# Fitting a helical minibinder to the tyrosine loop of a YaiI/YqxD protein

A tyrosine in a surface loop is the landmark of this site on the target, a YaiI/YqxD family protein from Amphibacillus. Two helices of a 72-residue minibinder meet around its ring.

Target sequence: MLIYVDGDACPVVNEVIETAAQFSLKVVIVKSYAHYSITAYPEHVKEVYLDRSREAVDYRILSLMDKGDIVVTQDYGLAALVLQKSGHAISPRGFQYNQDNIERLLASRHQSAQIRRQGGRTKGPKPFSNTDKTQLIMQFTKLIQSL

Starting binder sequence: QRRFRSRSELRRQLRRLAEIMFQVLREPSFDEEVRRLVRRIIAAYEAGDLDRLQRYLEEFERALKRWAARRQ

Folding the sequences together gives this model.
């Protein structure tokens, strides 16, 4: 079982890395060369770099993952595809995606896009807080333990 | 900002970067500044010149980010 993270977009990469270490699980961070850093991650972390002008991070995550793997993402489309491939998907705020909730989340996205096309406004996402990070750690731990 | 303290830390960093450096030398999409820095990193490592190696690794990070920003 491997843990996949979008290294360009995920706001809780460190929390995922630290929690995965407690269970001796490897983390694969997929990111663009724009986020290359001289600072190395811990040894249980593998980095996969790509040229974003040629390839999307979501596509690479899907091509690398196997069934039973975990993907941390706030993208409902990626989460849906992960579930379709028999993987597990959890948001950075600690919300686990499943077949029941994914349809409602996708429908809400269409509704927000339609409101914006008509000139209306939708609420943007809340900033990440320490409470959000704690919730992720707790729910990610619970997910790992259930598998 | 961060300096390597030992040859073992440096060896680990270069093992981490080996795939990236290999791709840079092979792929035509990378610019010449990035390629030149990879060659300089390899030469500094072979010479045991830790100060140059540290400097070139920092320059490589900046050059790679500039190259990547132009492609978005």
């Amino acid at each position: 079982m491997l843990i996949y993270v979008d290294g360009d977009a995920c706001p809780v990469v460190n929390e995922v890395i630290e929690t995965a270490a407690q269970f001796s699980l490897k983390v694969v961070i997929v990111k663009s060369y724009a986020h290359y850093s001289i600072t190395a991650y811990p040894e249980h972390v593998k980095e996969v770099y790509l040229d974003r002008s040629r390839e999307a991070v979501d596509y690479r995550i899907l091509s690398l993952m196997d069934k039973g793997d975990i993907v941390v993402t706030q993208d409902y489309g990626l989460a849906a595809l992960v579930l379709q491939k028999s993987g597990h998907a959890i948001s950075p705020r600690g919300f686990q995606y499943n077949q029941d909730n994914i349809e409602r989340l996708l429908a809400s996205r269409h509704q927000s896009a339609q409101i914006r096309r008509q000139g209306g406004r939708t609420k943007g996402p809340k900033p990440f807080s320490n409470t959000d990070k704690t919730q992720l750690i707790m729910q990610f731990t619970k997910l790992i333990q259930s598998l | 900002q961060r300096r390597f303290r030992s040859r073992s830390e440096l060896r680990r960093q270069l093992r981490r970067l080996a795939e990236i450096m290999f791709q840079v030398l092979r792929e035509p999409s990378f610019d010449e500044e990035v390629r030149r820095l990879v060659r300089r990193i390899i030469a500094a490592y072979e010479a045991g010149d830790l100060d140059r190696l540290q400097r070139y690794l920092e320059e490589f990070e900046r050059a790679l980010k500039r190259w990547a920003a132009r492609r978005q």

That tyrosine is target Y36, and its loop also offers Y33, I38 and backbone groups available for hydrogen bonding. Nearby, target Y49 sits on a strand leading into a polar loop, D51 to R54. The binder approaches mainly with helices 1 and 3.

All structures and binding effects here are inferred by computation, not observed. Each variant is made from, and compared with, the best binder so far, which I call the working design.

## F60I

F60I is likely to be detrimental to binding, relative to the starting design. Binder F60, on helix 3, rests against target Y36. Isoleucine keeps the hydrophobic character but trades a flat ring for a shorter, branched group that may fit the tyrosine poorly. The variant cannot be placed reliably on the target, so that remains an inference.

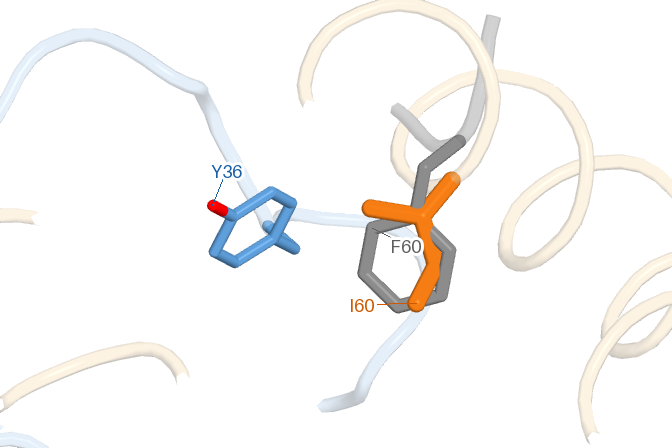
F60I beside target Y36, with the old side chain in gray, the new one in orange and the target in blue. Dashes in these pictures mark polar contacts in a single prediction; the text goes by what most predictions agree on, which may be fewer bonds.

## F30I+L64F+W67L

Following F30I+L64F+W67L, the target is predicted to be bound far more weakly. All three original side chains touch target Y33: F30 from a binder loop, L64 and W67 from helix 3. L64 also reaches target Y36, and W67 target D51. Reshaping so much of the surface around Y33 plausibly spoils the fit, but there is no trustworthy model of the complex, and no single mutation can be blamed.

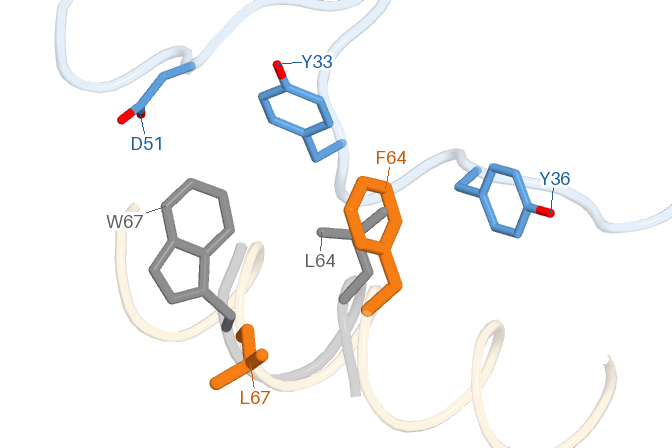
L64F and W67L with target Y33, Y36 and D51.

## I20V+Q23E+K65R

Applied to the working design, I20V+Q23E+K65R is computed to favor binding. On helix 1, V20 meets target Y33, Y36 and Y49 just as isoleucine does, while E23 gives up glutamine's hydrogen bond to Y33 and only grazes it. On helix 3, R65 preserves lysine's hydrogen bond to the backbone of target Y36. These contacts do not explain the gain or say which mutation supplies it. All three are carried forward.

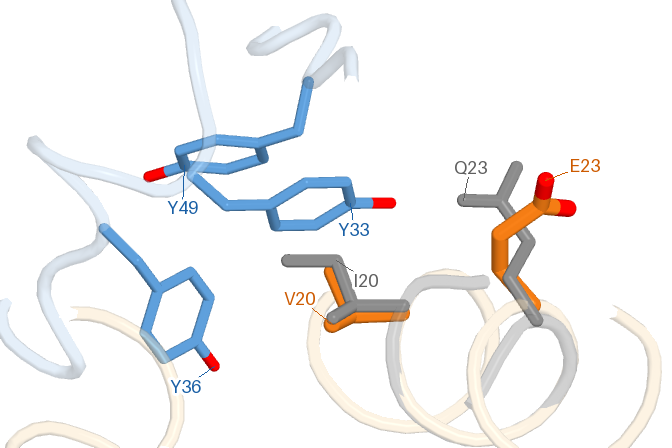
I20V and Q23E with target Y33, Y36 and Y49.

## L53A

The L53A variant is expected to leave the binder better able to bind. Neither leucine nor alanine at this helix 3 position makes lasting contact with the target. Elsewhere, binder R16 loses its salt bridge to target E47, binder L57 eases off target I38, and binder R71 comes near the like charge of target R54. None of this is an obvious benefit, so the effect may be indirect, perhaps through how the helices settle together. A53 joins the working design.

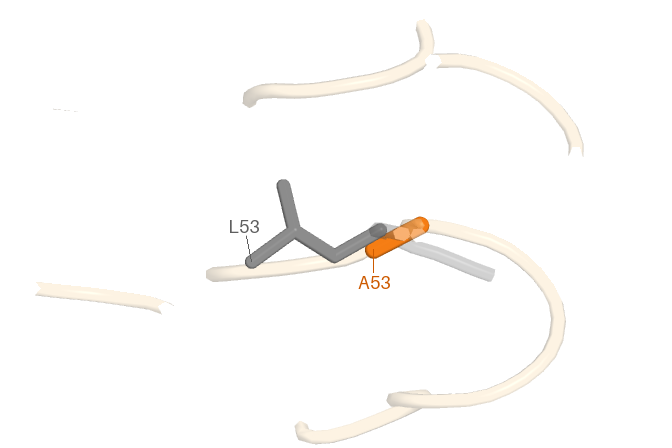
L53A, with no target residue close enough to be drawn.

## V24L

With V24L, the binder's modelled hold on the target loosens. V24, on helix 1, has no stable target contact, whereas the longer leucine reaches target Y33. Along the same helix, however, R16, L17 and V20 lose their packing against target A40, I38 and Y49, respectively. The extra bulk seems to gain a contact by unseating its neighbors, and valine stays.

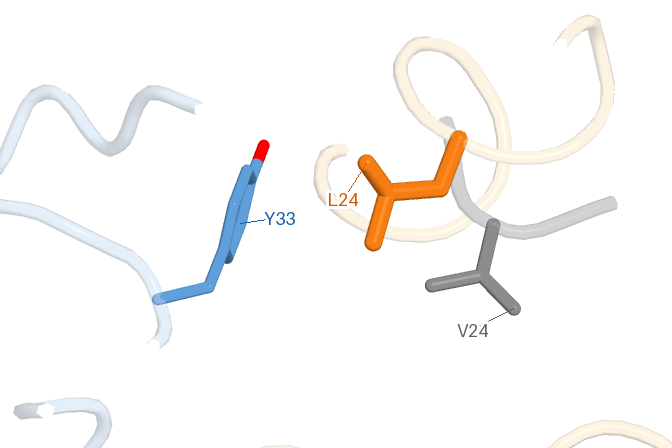
V24L beside target Y33.

## R16K

Relative to the working design, R16K is predicted to harm binding. Binder R16, on helix 1, hydrogen-bonds to the backbone of target I38 and lies against A40. Lysine instead bonds to the backbone of target S37 and T39 and forms a salt bridge with E47, while binder L17 and R65 lose packing on target I38 and Y36. Positive charge alone appears insufficient; arginine's reach and flat guanidinium group may matter.

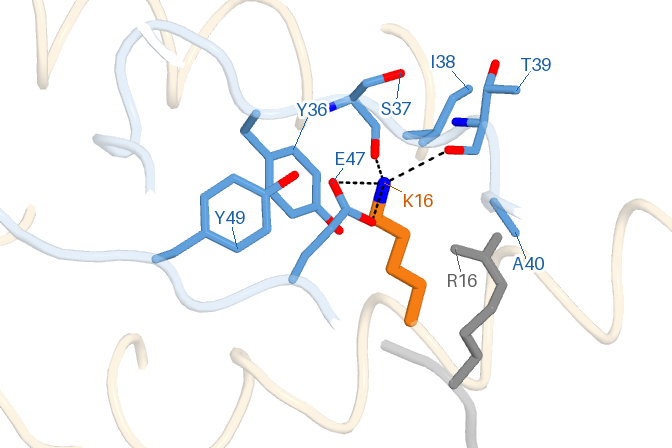
R16K among target S37, I38, T39, A40 and E47.

## Q13S+R16K+L64A

After Q13S+R16K+L64A, the target is expected to be held much less well. On helix 1, S13 keeps glutamine's hydrogen bond to the backbone of target I38, and K16 again turns to target S37, T39 and E47. A64 scarcely reaches target Y33 and Y36, both of which leucine covers, and binder V20 loses them too. Uncovering the tyrosines could explain a larger loss than with R16K alone, although L64A is not isolated.

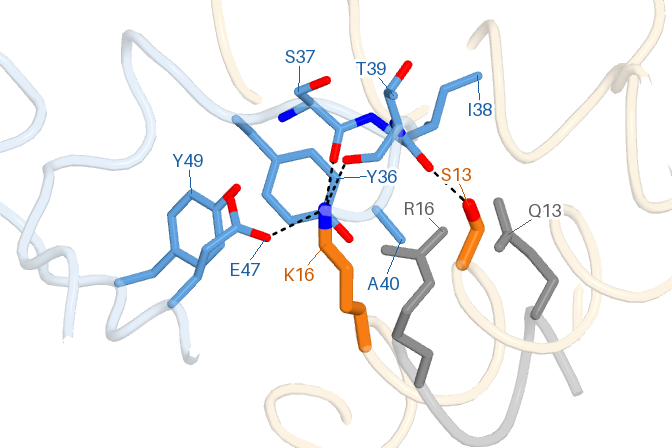
R16K and Q13S with target S37, I38, T39, A40 and E47.

## F60V+E61D

Applied to the working design, F60V+E61D strongly disfavors predicted binding. Binder F60 contacts target Y36, while its neighbor E61 lies along target Y36, S37 and I38 and hydrogen-bonds to the I38 backbone. Valine removes the ring, and aspartate may be too short for that bond. No dependable arrangement of the complex emerges, so neither explanation can be checked.

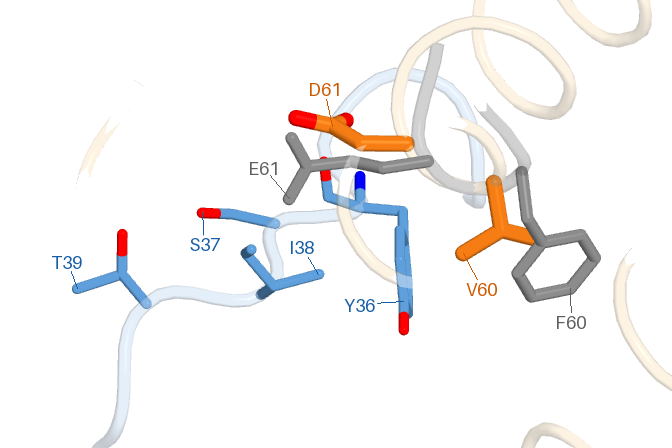
E61D and F60V with target Y36, S37, I38 and T39.

## R16H+L57K

The R16H+L57K variant is modelled as less able to bind. H16 shifts the backbone hydrogen bond from target I38 to S37 and nestles against I38, A40 and Y49. Binder position 57, on helix 3, only brushes target I38 as either leucine or lysine. Binder R12 gains contacts with target Y41 through E43, but binder L17, V20 and R65 lose packing on target I38, Y33 and Y36, respectively. Gains at the rim apparently fail to repay losses at the center.

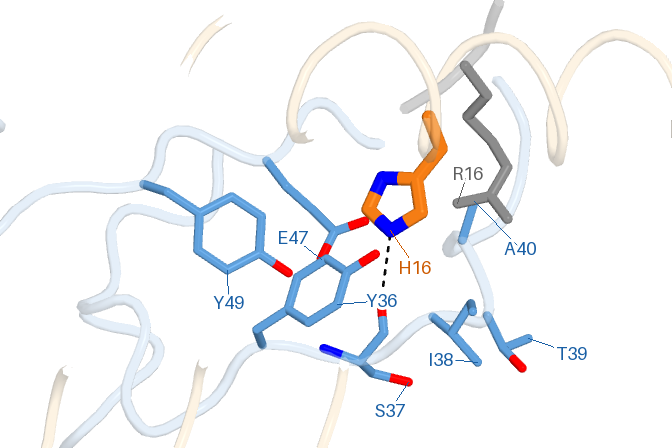
R16H with target S37, I38, A40 and Y49.

## R65K+A68S

With R65K+A68S, the computed grip on the target slackens greatly. Binder R65 both touches target Y36 and bonds to its backbone, whereas K65 merely skims target Y33 through Y36. One helical turn along, S68 retains alanine's contacts with target Y33 and A34 and adds a hydrogen bond to the A34 backbone. Lysine does make the Y36 bond in the starting design, so its failure here may depend on the serine or on the earlier mutations.

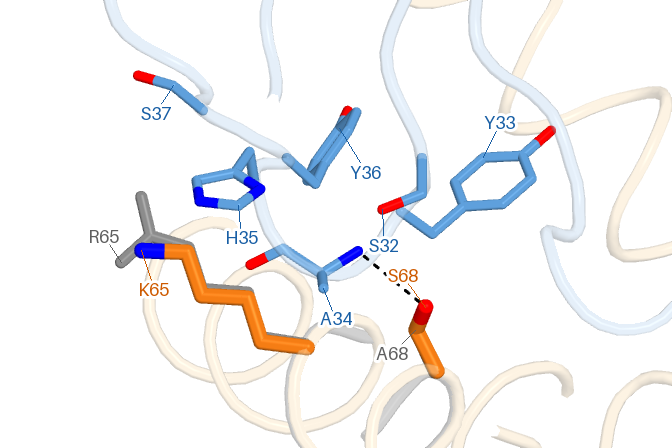
R65K and A68S with target Y33, A34, H35 and Y36.

## E58R

E58R is predicted to be about neutral for binding. Glutamate and arginine at this helix 3 position both make only glancing contact with target I38, although neighboring binder L57 now settles against it. Tolerance of a charge reversal suggests a peripheral position. The working design keeps E58.

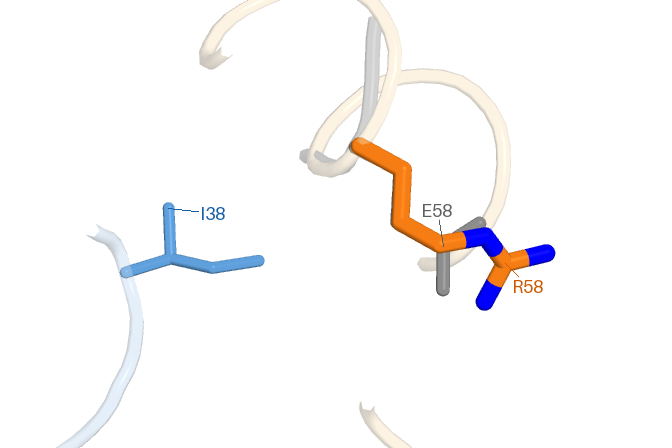
E58R near target I38.

## V20I+L64F+R65N

Following V20I+L64F+R65N, the target is expected to be bound far less tightly. Binder V20, L64 and R65 all converge on target Y36, and the variant yields no reliable bound structure. Phenylalanine may crowd the tyrosines, and asparagine may fall short of the backbone that arginine reaches. Both variants containing L64F fare very badly, though each carries other mutations.

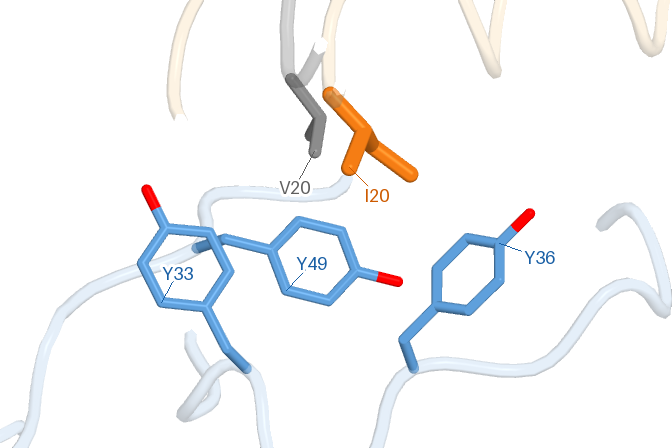
V20I with target Y33, Y36 and Y49.

## F30E

Introduced into the working design, F30E is computed to disfavor binding heavily. Binder F30 leans on target Y33 from its loop, while glutamate finds no steady partner. Binder V24 picks up contact with Y33, but binder R16 and L17 lose their hold on target I38. A carboxylate is a poor substitute for a ring against a tyrosine, and this single mutation suggests that the aromatic pairing helps seat the whole binder.

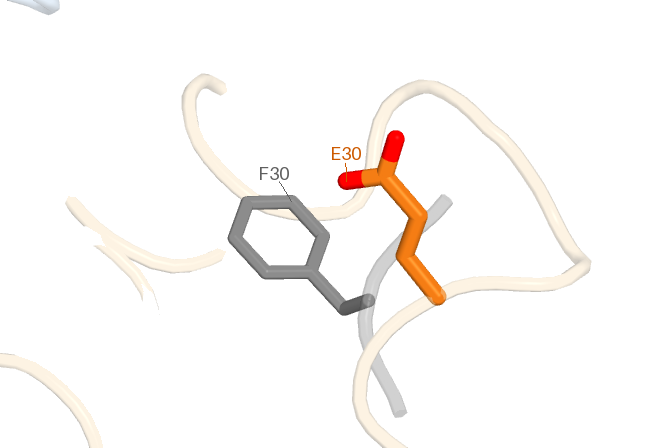
F30E, with the old binder laid onto the new pose and no target residue close enough to be drawn.

## L17F

The L17F variant is predicted to leave the binder less able to engage its target. In the working design, L17 on helix 1 sits against target I38. Phenylalanine gives that up for a faint touch on target Y36, and binder R65 loses its packing there. New salt bridges from binder R12 and R16 to target E43 and E47 apparently do not compensate for a ring that fits less well than leucine.

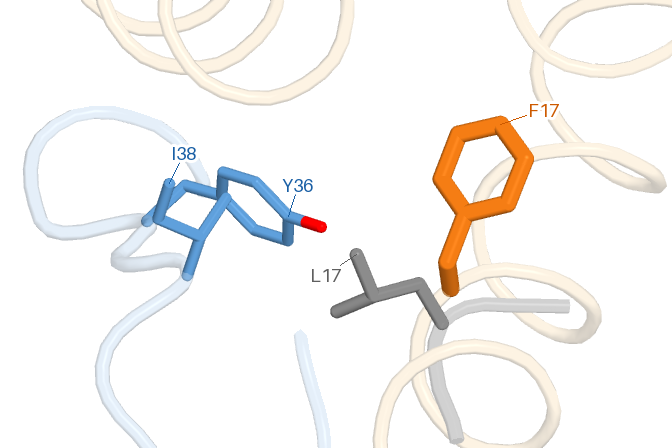
L17F with target Y36 and I38.

## R16T

With R16T, the binder's predicted hold weakens. Arginine's hydrogen bond to the backbone of target I38 and its contact with A40 both disappear, and threonine makes no persistent contact in their place. It is probably too short to span the gap from helix 1.

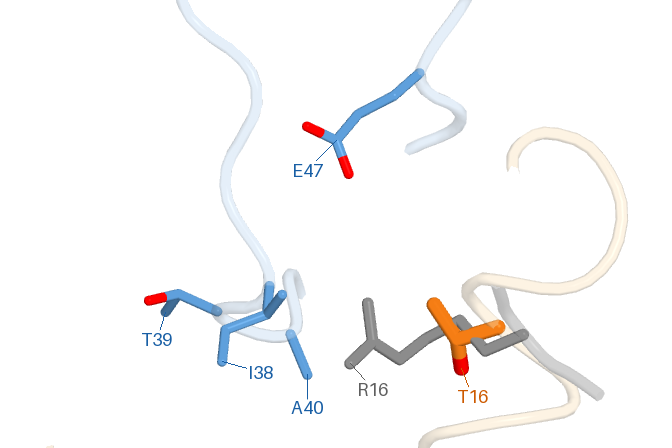
R16T with target I38, T39, A40 and E47.

## L64V+A68G

Relative to the working design, L64V+A68G is expected to benefit binding. V64 still contacts target Y33 and Y36, while G68 largely relinquishes alanine's packing on target Y33 and A34. Binder V20 loses Y33, but the backbone of binder R71 gains a hydrogen bond to the backbone of target S53. Smaller residues may let the end of helix 3 lie closer to the polar loop. Their contributions cannot be separated, and both are carried forward.

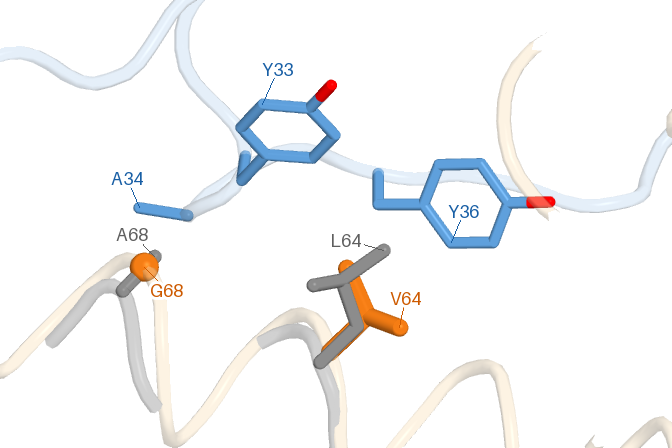
L64V and A68G with target Y33, A34 and Y36.

## E27Q+R65Y

After E27Q+R65Y, modelled binding is far poorer than for the working design. Binder E27, in a loop, forms a salt bridge with target R54, and R65 lies against target A34 and Y36 while bonding to the Y36 backbone. Glutamine removes the charge needed for the bridge, and a rigid tyrosine may be unable to follow arginine's path. The variant's placement is too uncertain to tell which matters.

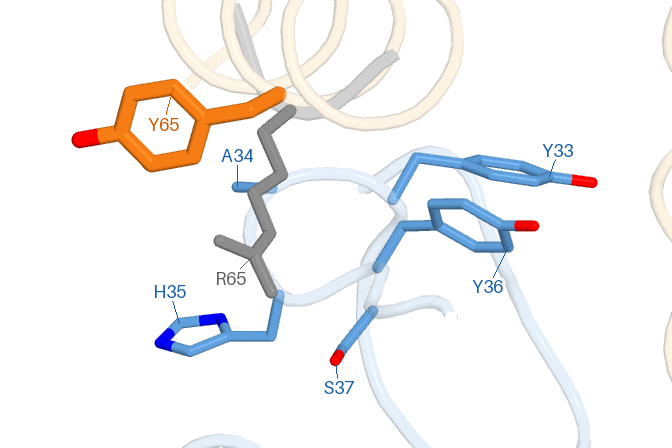
R65Y with target Y33, A34, H35, Y36 and S37.

## R16K+F60M

Applied to the working design, R16K+F60M is predicted to disfavor binding. K16 exchanges arginine's contact with target A40 for packing on Y36, a bond to the S37 backbone and a salt bridge with E47. M60 fails to keep phenylalanine's contact with target Y36, and binder F30 slips off target Y33. The result agrees with earlier replacements at both positions, though the blame cannot be divided.

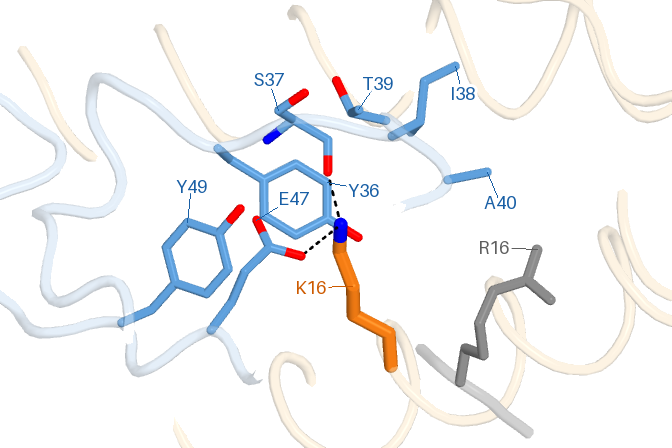
R16K with target Y36, S37, A40 and E47.

## R71H

The R71H variant is expected to leave the binder much less able to bind. At the end of helix 3, R71 lies against target D51 and S53, forms a salt bridge with the former and hydrogen-bonds to the latter. Histidine, shorter and mostly uncharged, hardly reaches D51. Losing this attachment to the polar loop is the likely cause.

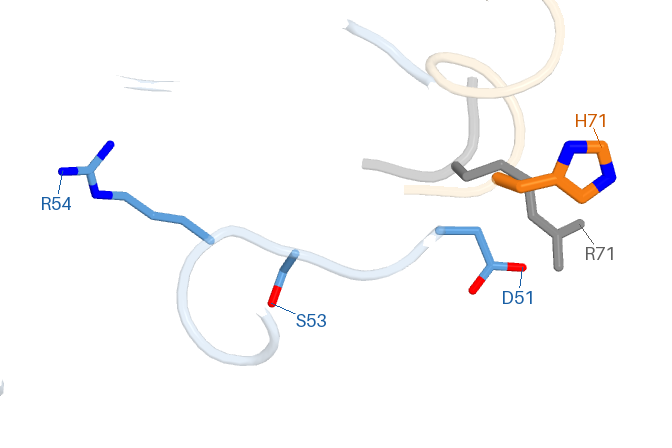
R71H with target D51, S53 and R54.

## The final design and what the target wants

The best design overall carries I20V+Q23E+L53A+L64V+K65R+A68G. It is predicted to bind far better than the starting design, and its interface is modelled with confidence.

Final binder sequence: QRRFRSRSELRRQLRRLAEVMFEVLREPSFDEEVRRLVRRIIAAYEAGDLDRAQRYLEEFERAVRRWGARRQ

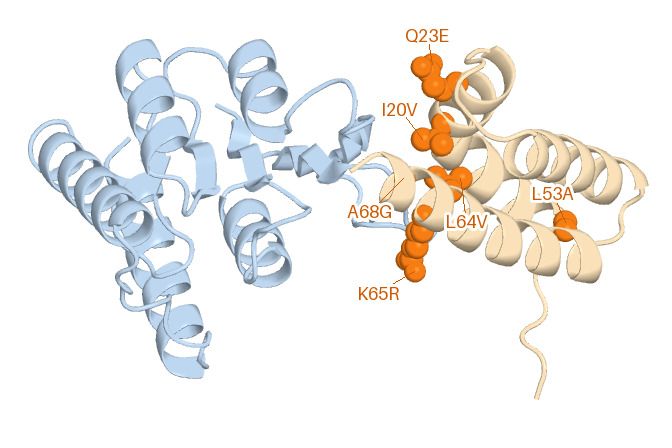
The final complex, with the target in pale blue, the binder in pale orange and the side chains that differ from the start as orange spheres.

The predictions favor a close-fitting hydrophobic surface around the target's tyrosines. Binder F30 and W67 bring rings to target Y33, and binder F60 brings one to target Y36; single mutations support the choice of phenylalanine at both 30 and 60. Around these rings, modest aliphatic side chains do best: L17 against target I38, V20 against target Y36 and Y49, and V64, in combination with G68, against target Y33 and Y36. Away from the interface, alanine is preferred to leucine at binder position 53, for reasons the contacts do not reveal.

The favored polar residues are long. Binder Q13 and E61 bond to the backbone of target I38, binder R65 to that of target Y36, and binder E27 pairs with target R54, although these positions are varied only in combinations. The evidence is more direct for arginine at binder position 16, beside target A40, and especially at 71, against target D51 and S53.

The predictions argue against removing the rings or shortening these arginines, and against added bulk at binder positions 17, 24 and probably 64. They also give little reason to pursue a salt bridge with target E47, which turns up repeatedly in variants predicted to bind less well.